Fitting a minibinder to a Streptomyces PE family protein

A protein surface rich in arginine, glutamine and serine is comfortable in water, so a binder must make up for the hydrogen bonds it displaces there. The target, a PE family protein from Streptomyces, presents such a surface on its helices, with a few nonpolar side chains mixed in. Every structure and effect on binding described here is a computer prediction rather than a measurement.

Target sequence: MDATRADQQPLQGQLRPSGTDGIDQIQADIAAALRSTIVLPRYDEVLRLIDTLKGHLGPLVEQAKEHVQDHRPGEVAWYREHAQIDNAQIQLRSGPGDGLVSAARRLQSLARSVQQMLRQIHHEQGA

Starting minibinder, 63 residues: SKARKLFKAIKKIAEKDGVDVDEDEYNPDDAEDVFNAGFDIFDDLSEDAQKLILMLIEEVKSQ

Predicted starting complex, target first:
Amino acid sequence: MDATRADQQPLQGQLRPSGTDGIDQIQADIAAALRSTIVLPRYDEVLRLIDTLKGHLGPLVEQAKEHVQDHRPGEVAWYREHAQIDNAQIQLRSGPGDGLVSAARRLQSLARSVQQMLRQIHHEQGA
Amino acid sequence: SKARKLFKAIKKIAEKDGVDVDEDEYNPDDAEDVFNAGFDIFDDLSEDAQKLILMLIEEVKSQ
Repeated sequence: MDATRADQQPLQGQLRPSGTDGIDQIQADIAAALRSTIVLPRYDEVLRLIDTLKGHLGPLVEQAKEHVQDHRPGEVAWYREHAQIDNAQIQLRSGPGDGLVSAARRLQSLARSVQQMLRQIHHEQGA
Repeated sequence: SKARKLFKAIKKIAEKDGVDVDEDEYNPDDAEDVFNAGFDIFDDLSEDAQKLILMLIEEVKSQ
């Protein structure tokens, strides 16, 4: 019994969601950003989402830099990861431009970069 | 523009591997977004296509 108690619970999700559900939150924020291709949000919401996605992208770039250390220079994976890291770093320092439309386009591009980086890190297996 | 030329090249390379690139998802005049288009399909491509796309991306970045 006691299936709801931590000392008896086999579910790894018993800890606070931020640790085990971080990827789920990143995916939710990507989805929210990409909905801007259908329904254009208010400017302040676009700016908030941009900041949120940059907050995700920064740590993903750092993780990607560690993975590139595991690849041999000259491999396709090495070049792809360097190109993705460079592009993400440009995205991190890019501004939203001078209006709602330019900000929404930046948001959408950021969302794609976060998604790519997340996939890169998780798909990084030597099989 | 260089970005637009790169986007067209990526589409052509992808088509040879049977991979479709949706033009409406990306801004073809924004180099960063065109790079995203290449990265989004990258794992679906042959190694030869991957190498060619990376070479083209480096050419755009260096100019």

The binder meets the target through its second and third helices and the loop before helix 2. Each design mutates the template, meaning the best sequence so far, and mutations always refer to binder residues.

The first design is Phe39His. In helix 2, Phe39 rests against the target's Ala83, Gln84, Asn87 and Gln116. With histidine present, the binder's hold is predicted to loosen greatly. No reliable bound arrangement emerges, so there are no new contacts to inspect. The smaller, more polar ring is probably costlier to bury.

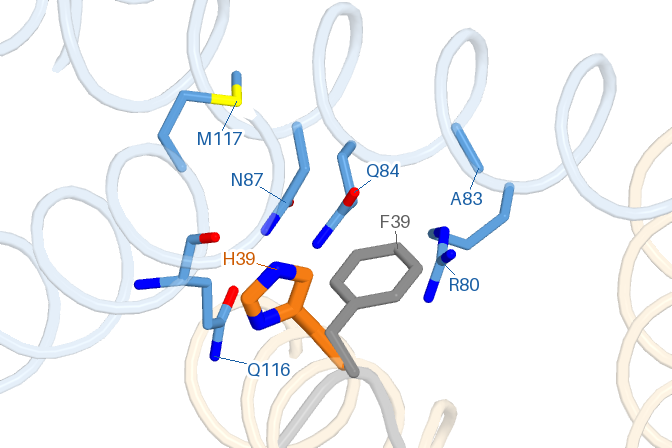
Phe39His laid onto the template's pose, with the old side chain gray, the new one orange and target residues, including Ala83, Gln84, Asn87 and Gln116, blue. Throughout, dashed lines are the polar contacts of just the one model drawn; the discussion ignores those that don't recur across predictions.

Asp33Asn neutralizes a helix 2 residue that touches the target's Ser109 and forms a salt bridge with its Arg112. The predicted direction for binding is downward. Asn33 keeps the serine contact but loses the bridge, which seems to outweigh new contacts from the binder's loop to target Arg105 and Gln108. Because the shape hardly changes, charge is the likely cause.

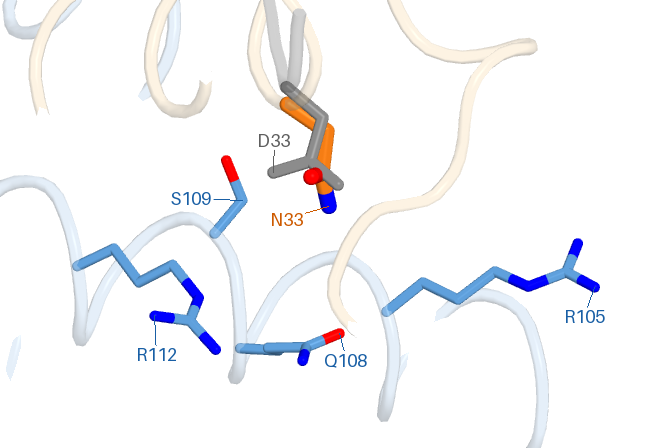
Asp33Asn beside target Ser109 and Arg112.

Phe39Trp enlarges the ring lying against target Ala83, Gln84, Asn87 and Gln116. The computed verdict is that binding worsens. Trp39 reaches the target's Arg80 and hydrogen-bonds to its Asn87, but binder residues Glu32 and Asn36 lose their own bonds to that asparagine. The extra bulk appears to gain contacts at its neighbors' expense.

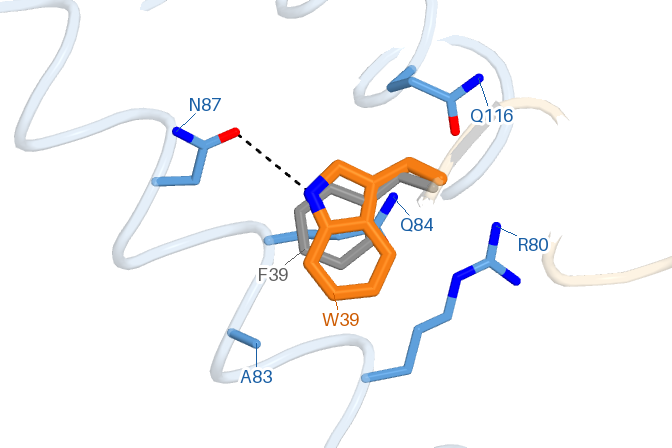
Phe39Trp among target Arg80, Ala83, Gln84, Asn87 and Gln116.

Leu54Val shortens a helix 3 side chain that leans on target Tyr79 and Arg80. Swapping it in is expected to leave an about equally good binder, and the template keeps leucine. Val54 touches only the tyrosine, suggesting that reaching the arginine from here adds little.

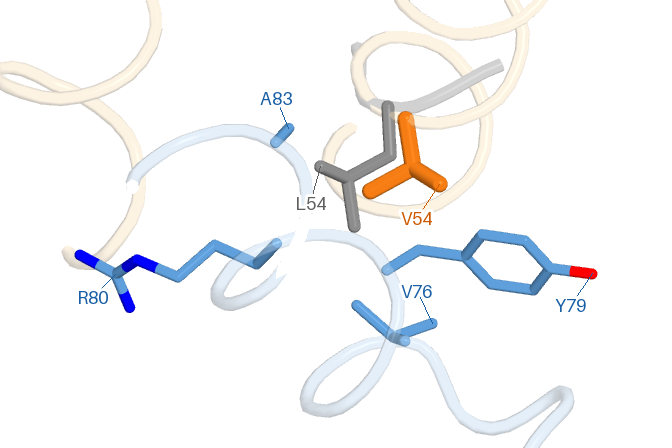
Leu54Val near target Tyr79 and Arg80.

Asn27Glu + Gln50Ile alters a loop residue that grazes target Arg105 and a helix 3 residue that contacts target Val76. Relative to the template, this design is predicted to bind far worse. It has no dependable placement on the target, so contacts cannot explain the loss, and neither mutation can be blamed alone.

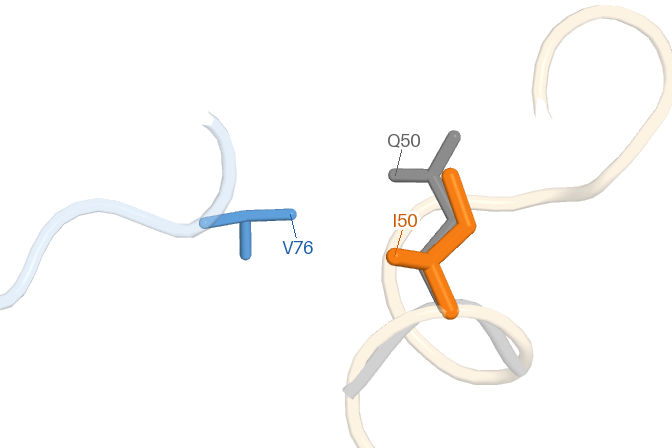
Gln50Ile laid onto the template's pose beside target Val76.

Phe42Tyr adds a hydroxyl to a helix 2 ring that sits against target Val76 and Arg80. With this mutation made, the template is predicted to be much the better binder. The variant finds no convincing bound position. Possibly the hydroxyl lacks room, or would have to shed water without gaining a partner.

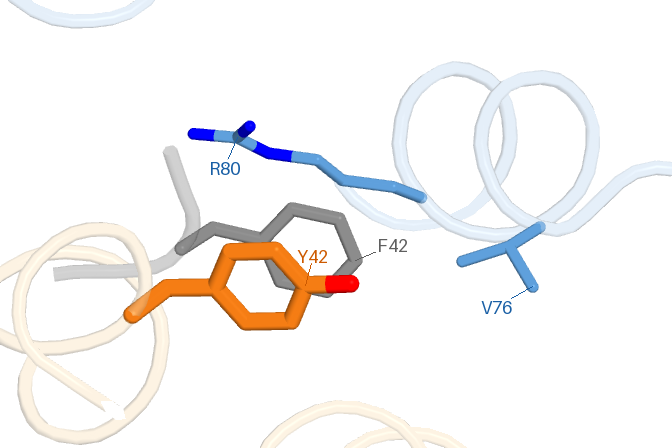
Phe42Tyr with target Val76 and Arg80.

Phe39His + Phe42Asp replaces both rings, which together cover the target from Val76 to Asn87 and reach its Gln116. With both mutations present, the modelled hold loosens sharply. The complex is too uncertain to read. Phe39His already does comparable damage alone, so the aspartate's share is unknown, although burying a charge is generally costly.

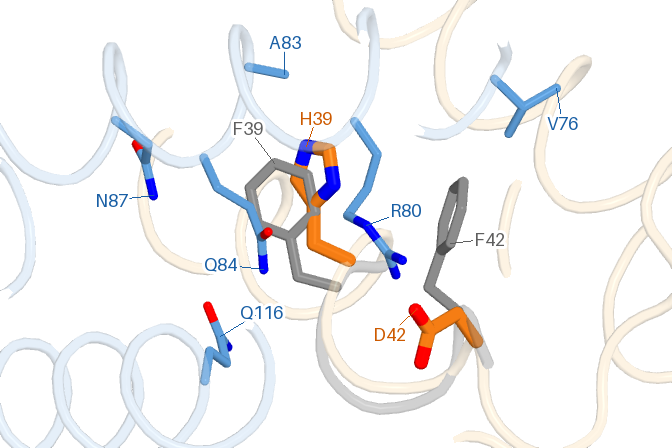
Phe39His + Phe42Asp laid onto the template's pose, facing target Val76, Arg80, Ala83, Gln84, Asn87 and Gln116.

Phe42Leu puts a smaller hydrocarbon in place of the ring against target Val76 and Arg80. Predicted binding moves downward. Leu42 retains the arginine contact but misses the valine, and elsewhere hydrogen bonds to target Asn87 and Ser113 are lost. Taken with the tyrosine result, this suggests that the position needs both the reach and the nonpolar tip of phenylalanine.

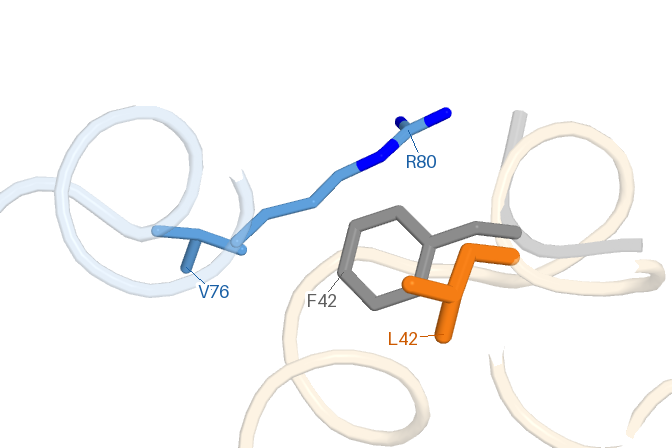
Phe42Leu next to target Val76 and Arg80.

Asn36Ala trims a helix 2 residue that hydrogen-bonds to target Asn87, Ser109 and Ser113 and also contacts target Gln116. The computed verdict is much worse binding. No trustworthy complex results, plausibly because a methyl group cannot replace an amide that links two target helices by donating and accepting hydrogen bonds.

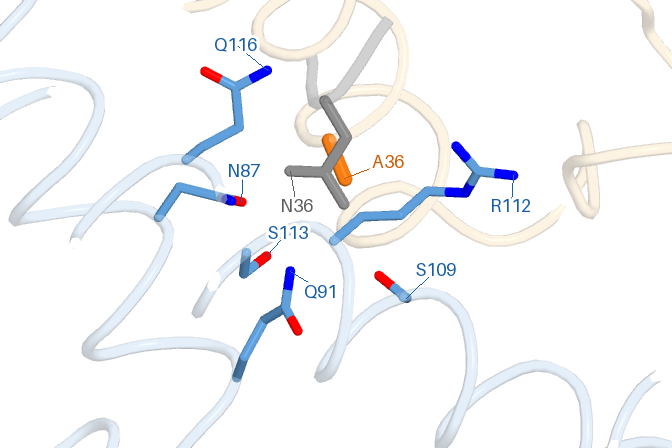
Asn36Ala amid target Asn87, Ser109, Ser113 and Gln116.

Asn36Tyr places a large ring where that amide bonds to target Asn87, Ser109 and Ser113. The swap is expected to leave a far weaker binder. Again the placement is unresolved. Tyrosine can form hydrogen bonds, but its hydroxyl lies much farther from the backbone, so this spot probably requires compactness as well as polarity.

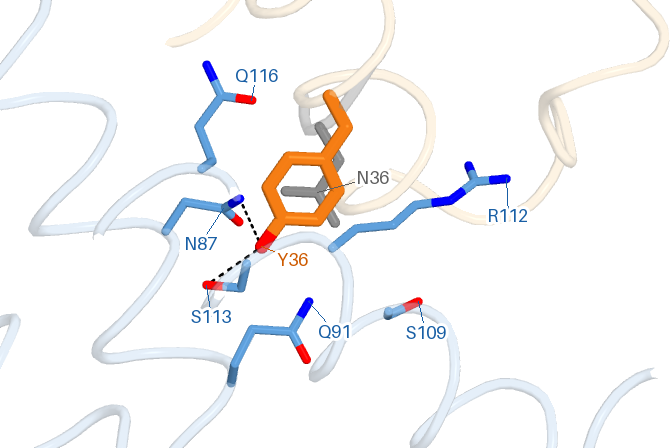
Asn36Tyr with target Asn87, Ser109, Ser113 and Gln116.

Glu23Pro + Glu32Tyr removes two acids. Glu23, in the loop, has no lasting target contact, while Glu32, in helix 2, pairs with the target's Arg106, touches its Ile90 and makes a backbone hydrogen bond to its Asn87. Relative to the template, predicted binding is worse. Pro23 stays clear of the target, and Tyr32 lies against target Ile90 and Gln91 without the salt bridge or backbone bond. This design alone cannot separate the two effects.

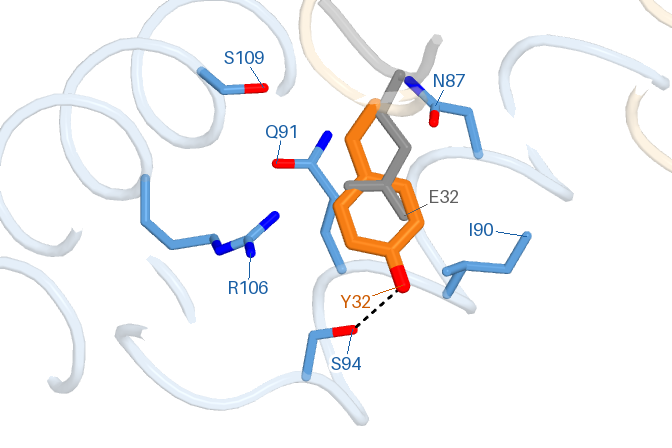
Glu32Tyr in the double mutant, near target Asn87, Ile90, Gln91 and Arg106.

Asp43Tyr replaces the helix 2 acid that forms a salt bridge with target Arg80. If it is introduced, the template is expected to remain the better binder by a wide margin. The variant cannot be placed with any certainty. Lost charge pairing, added bulk or both could be responsible.

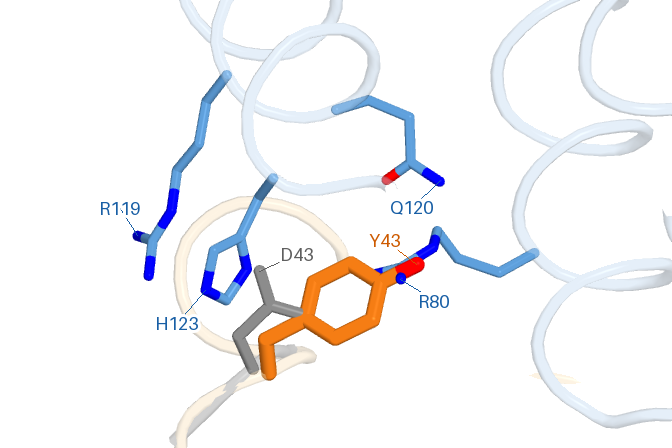
Asp43Tyr laid onto the template's pose, with target Arg80, Arg119, Gln120 and His123.

Glu32Tyr now appears alone, replacing the glutamate that meets target Asn87, Ile90 and Arg106. With it present, the hold is predicted to loosen. Tyr32 keeps the backbone bond and spreads over target Ile90, Gln91, Ser94 and Arg106, but makes no salt bridge. The tyrosine thus costs something even without Glu23Pro. Its wider contact apparently fails to repay the lost charge pair or the burden of fitting a large ring.

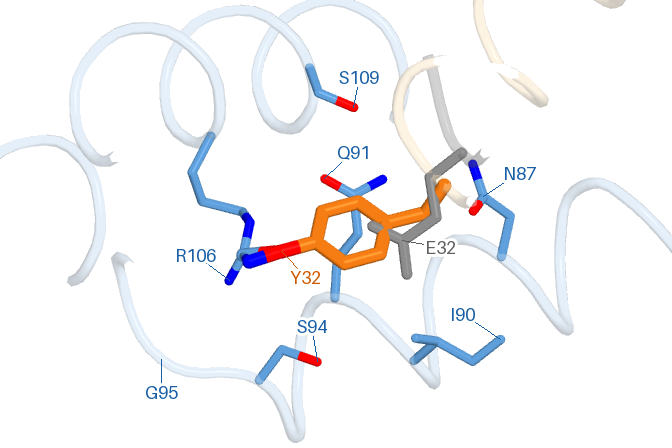
Glu32Tyr alone, among target Asn87, Ile90, Gln91, Ser94 and Arg106.

Phe39Val substitutes a short, branched side chain for the ring against target Ala83, Gln84, Asn87 and Gln116. Predicted binding falls steeply. No credible bound arrangement remains. Valine probably leaves the space underfilled, and it also suits helices poorly. With histidine and tryptophan, it points to a need for a nonpolar ring of just phenylalanine's size.

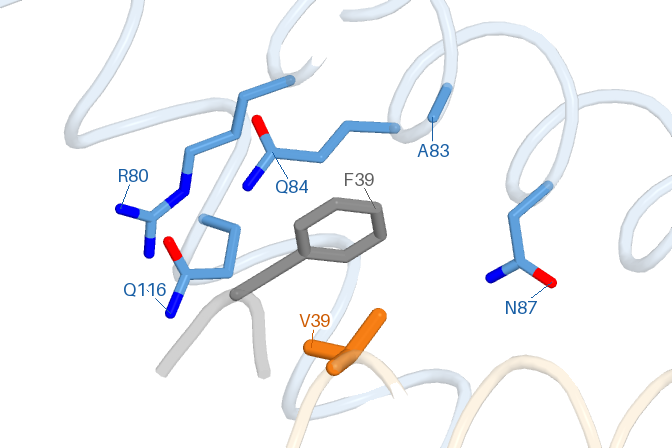
Phe39Val facing target Ala83, Gln84, Asn87 and Gln116.

Glu15Lys + Glu25Asp reverses a charge in helix 1, where Glu15 has no persistent target contact, and shortens a loop residue whose backbone hydrogen-bonds to target Arg112. The computed verdict is improved binding, and both mutations enter the template. Lys15 makes no regular contact either, and Asp25 keeps the same bond, so these contacts do not explain the gain. An effect on the binder's own fold is possible, but neither mutation can claim the credit.

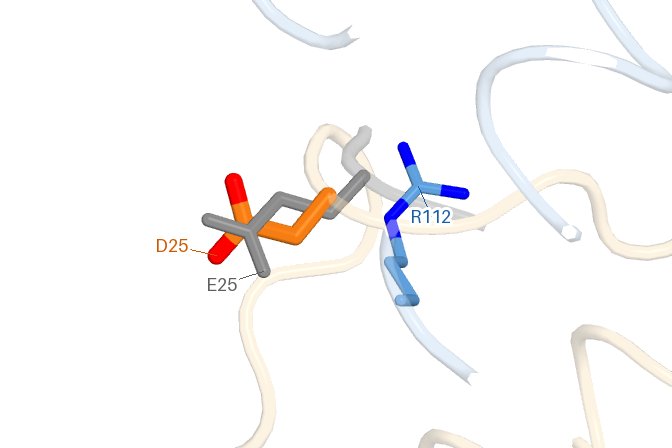
Glu25Asp beside target Arg112.

Glu32Pro acts near the start of helix 2. In the updated template, Glu32 touches target Asn87, Ile90 and Gln91 and keeps its backbone bond, but shows no salt bridge to target Arg106. With proline in place, the template is predicted to be far outperformed, so this mutation is carried forward too. Pro32 retains the backbone bond and sits against target Ile90 and Gln91, while binder Asp30 gains a hydrogen bond to target Ser109. Proline often suits a helix's first turn, and it may steady the backbone while offering a compact nonpolar surface, a combination that tyrosine lacks.

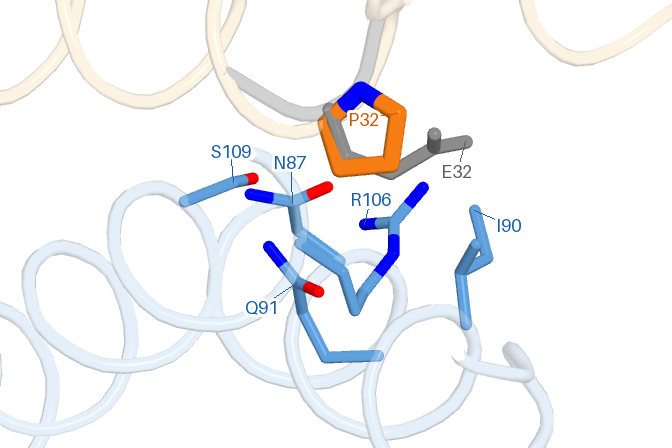
Glu32Pro with target Asn87, Ile90, Gln91 and Ser109.

Glu47Leu changes a helix 3 residue that only brushes target Val76 in this template. Swapping it in is predicted to leave binding about the same, so the glutamate stays. Leu47 does settle against the valine, and binder Asn27 gains a hydrogen bond to target Arg105. These additions may be too peripheral to matter.

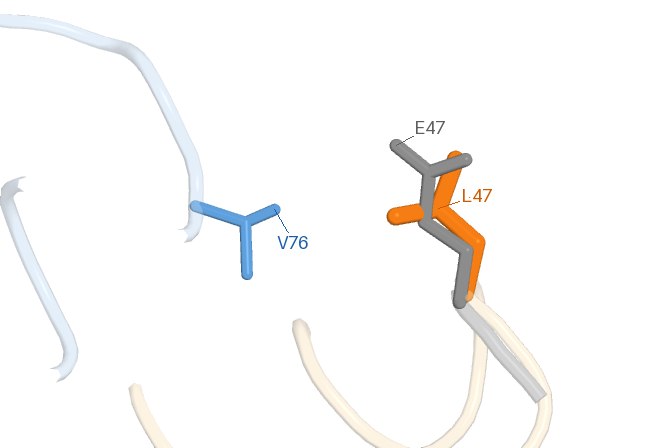
Glu47Leu next to target Val76.

The best design overall is Glu15Lys + Glu25Asp + Glu32Pro, which has a confidently modelled interface and is predicted to bind far better than the start.

Final sequence: SKARKLFKAIKKIAKKDGVDVDEDDYNPDDAPDVFNAGFDIFDDLSEDAQKLILMLIEEVKSQ

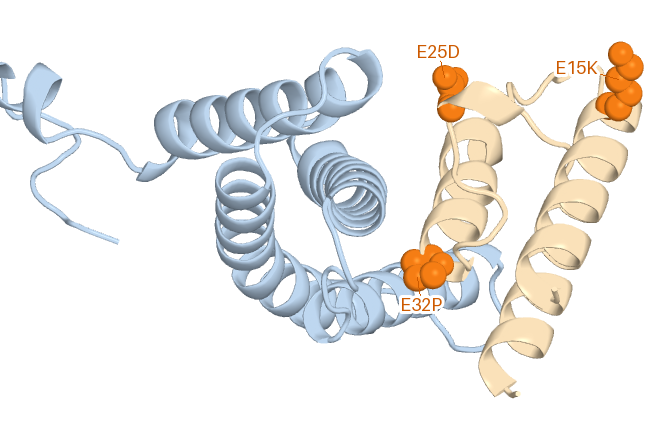
The whole final complex, with the target pale blue, the binder pale orange and the side chains changed by Glu15Lys + Glu25Asp + Glu32Pro as orange spheres.

For this target, the predictions favor an interface carried by binder helix 2. They prefer phenylalanine at 39, against target Ala83 and its polar neighbors, and at 42, against target Val76 and Arg80. Position 36 calls for a compact amide bonding to target Asn87, Ser109 and Ser113. Aspartates at 33 and 43 answer target Arg112 and Arg80 respectively. Proline is favored at 32, at least alongside Lys15 and Asp25, which are supported only as a pair.

Helix 3 appears more tolerant at positions 47 and 54, where adding or trimming a nonpolar contact changes little. The predictions argue against resizing either phenylalanine or making it more polar, shrinking or enlarging Asn36, removing the acids at 33 and 43, and placing tyrosine at 32. On this surface they favor side chains matched in size and charge over larger ones that simply touch more of the target.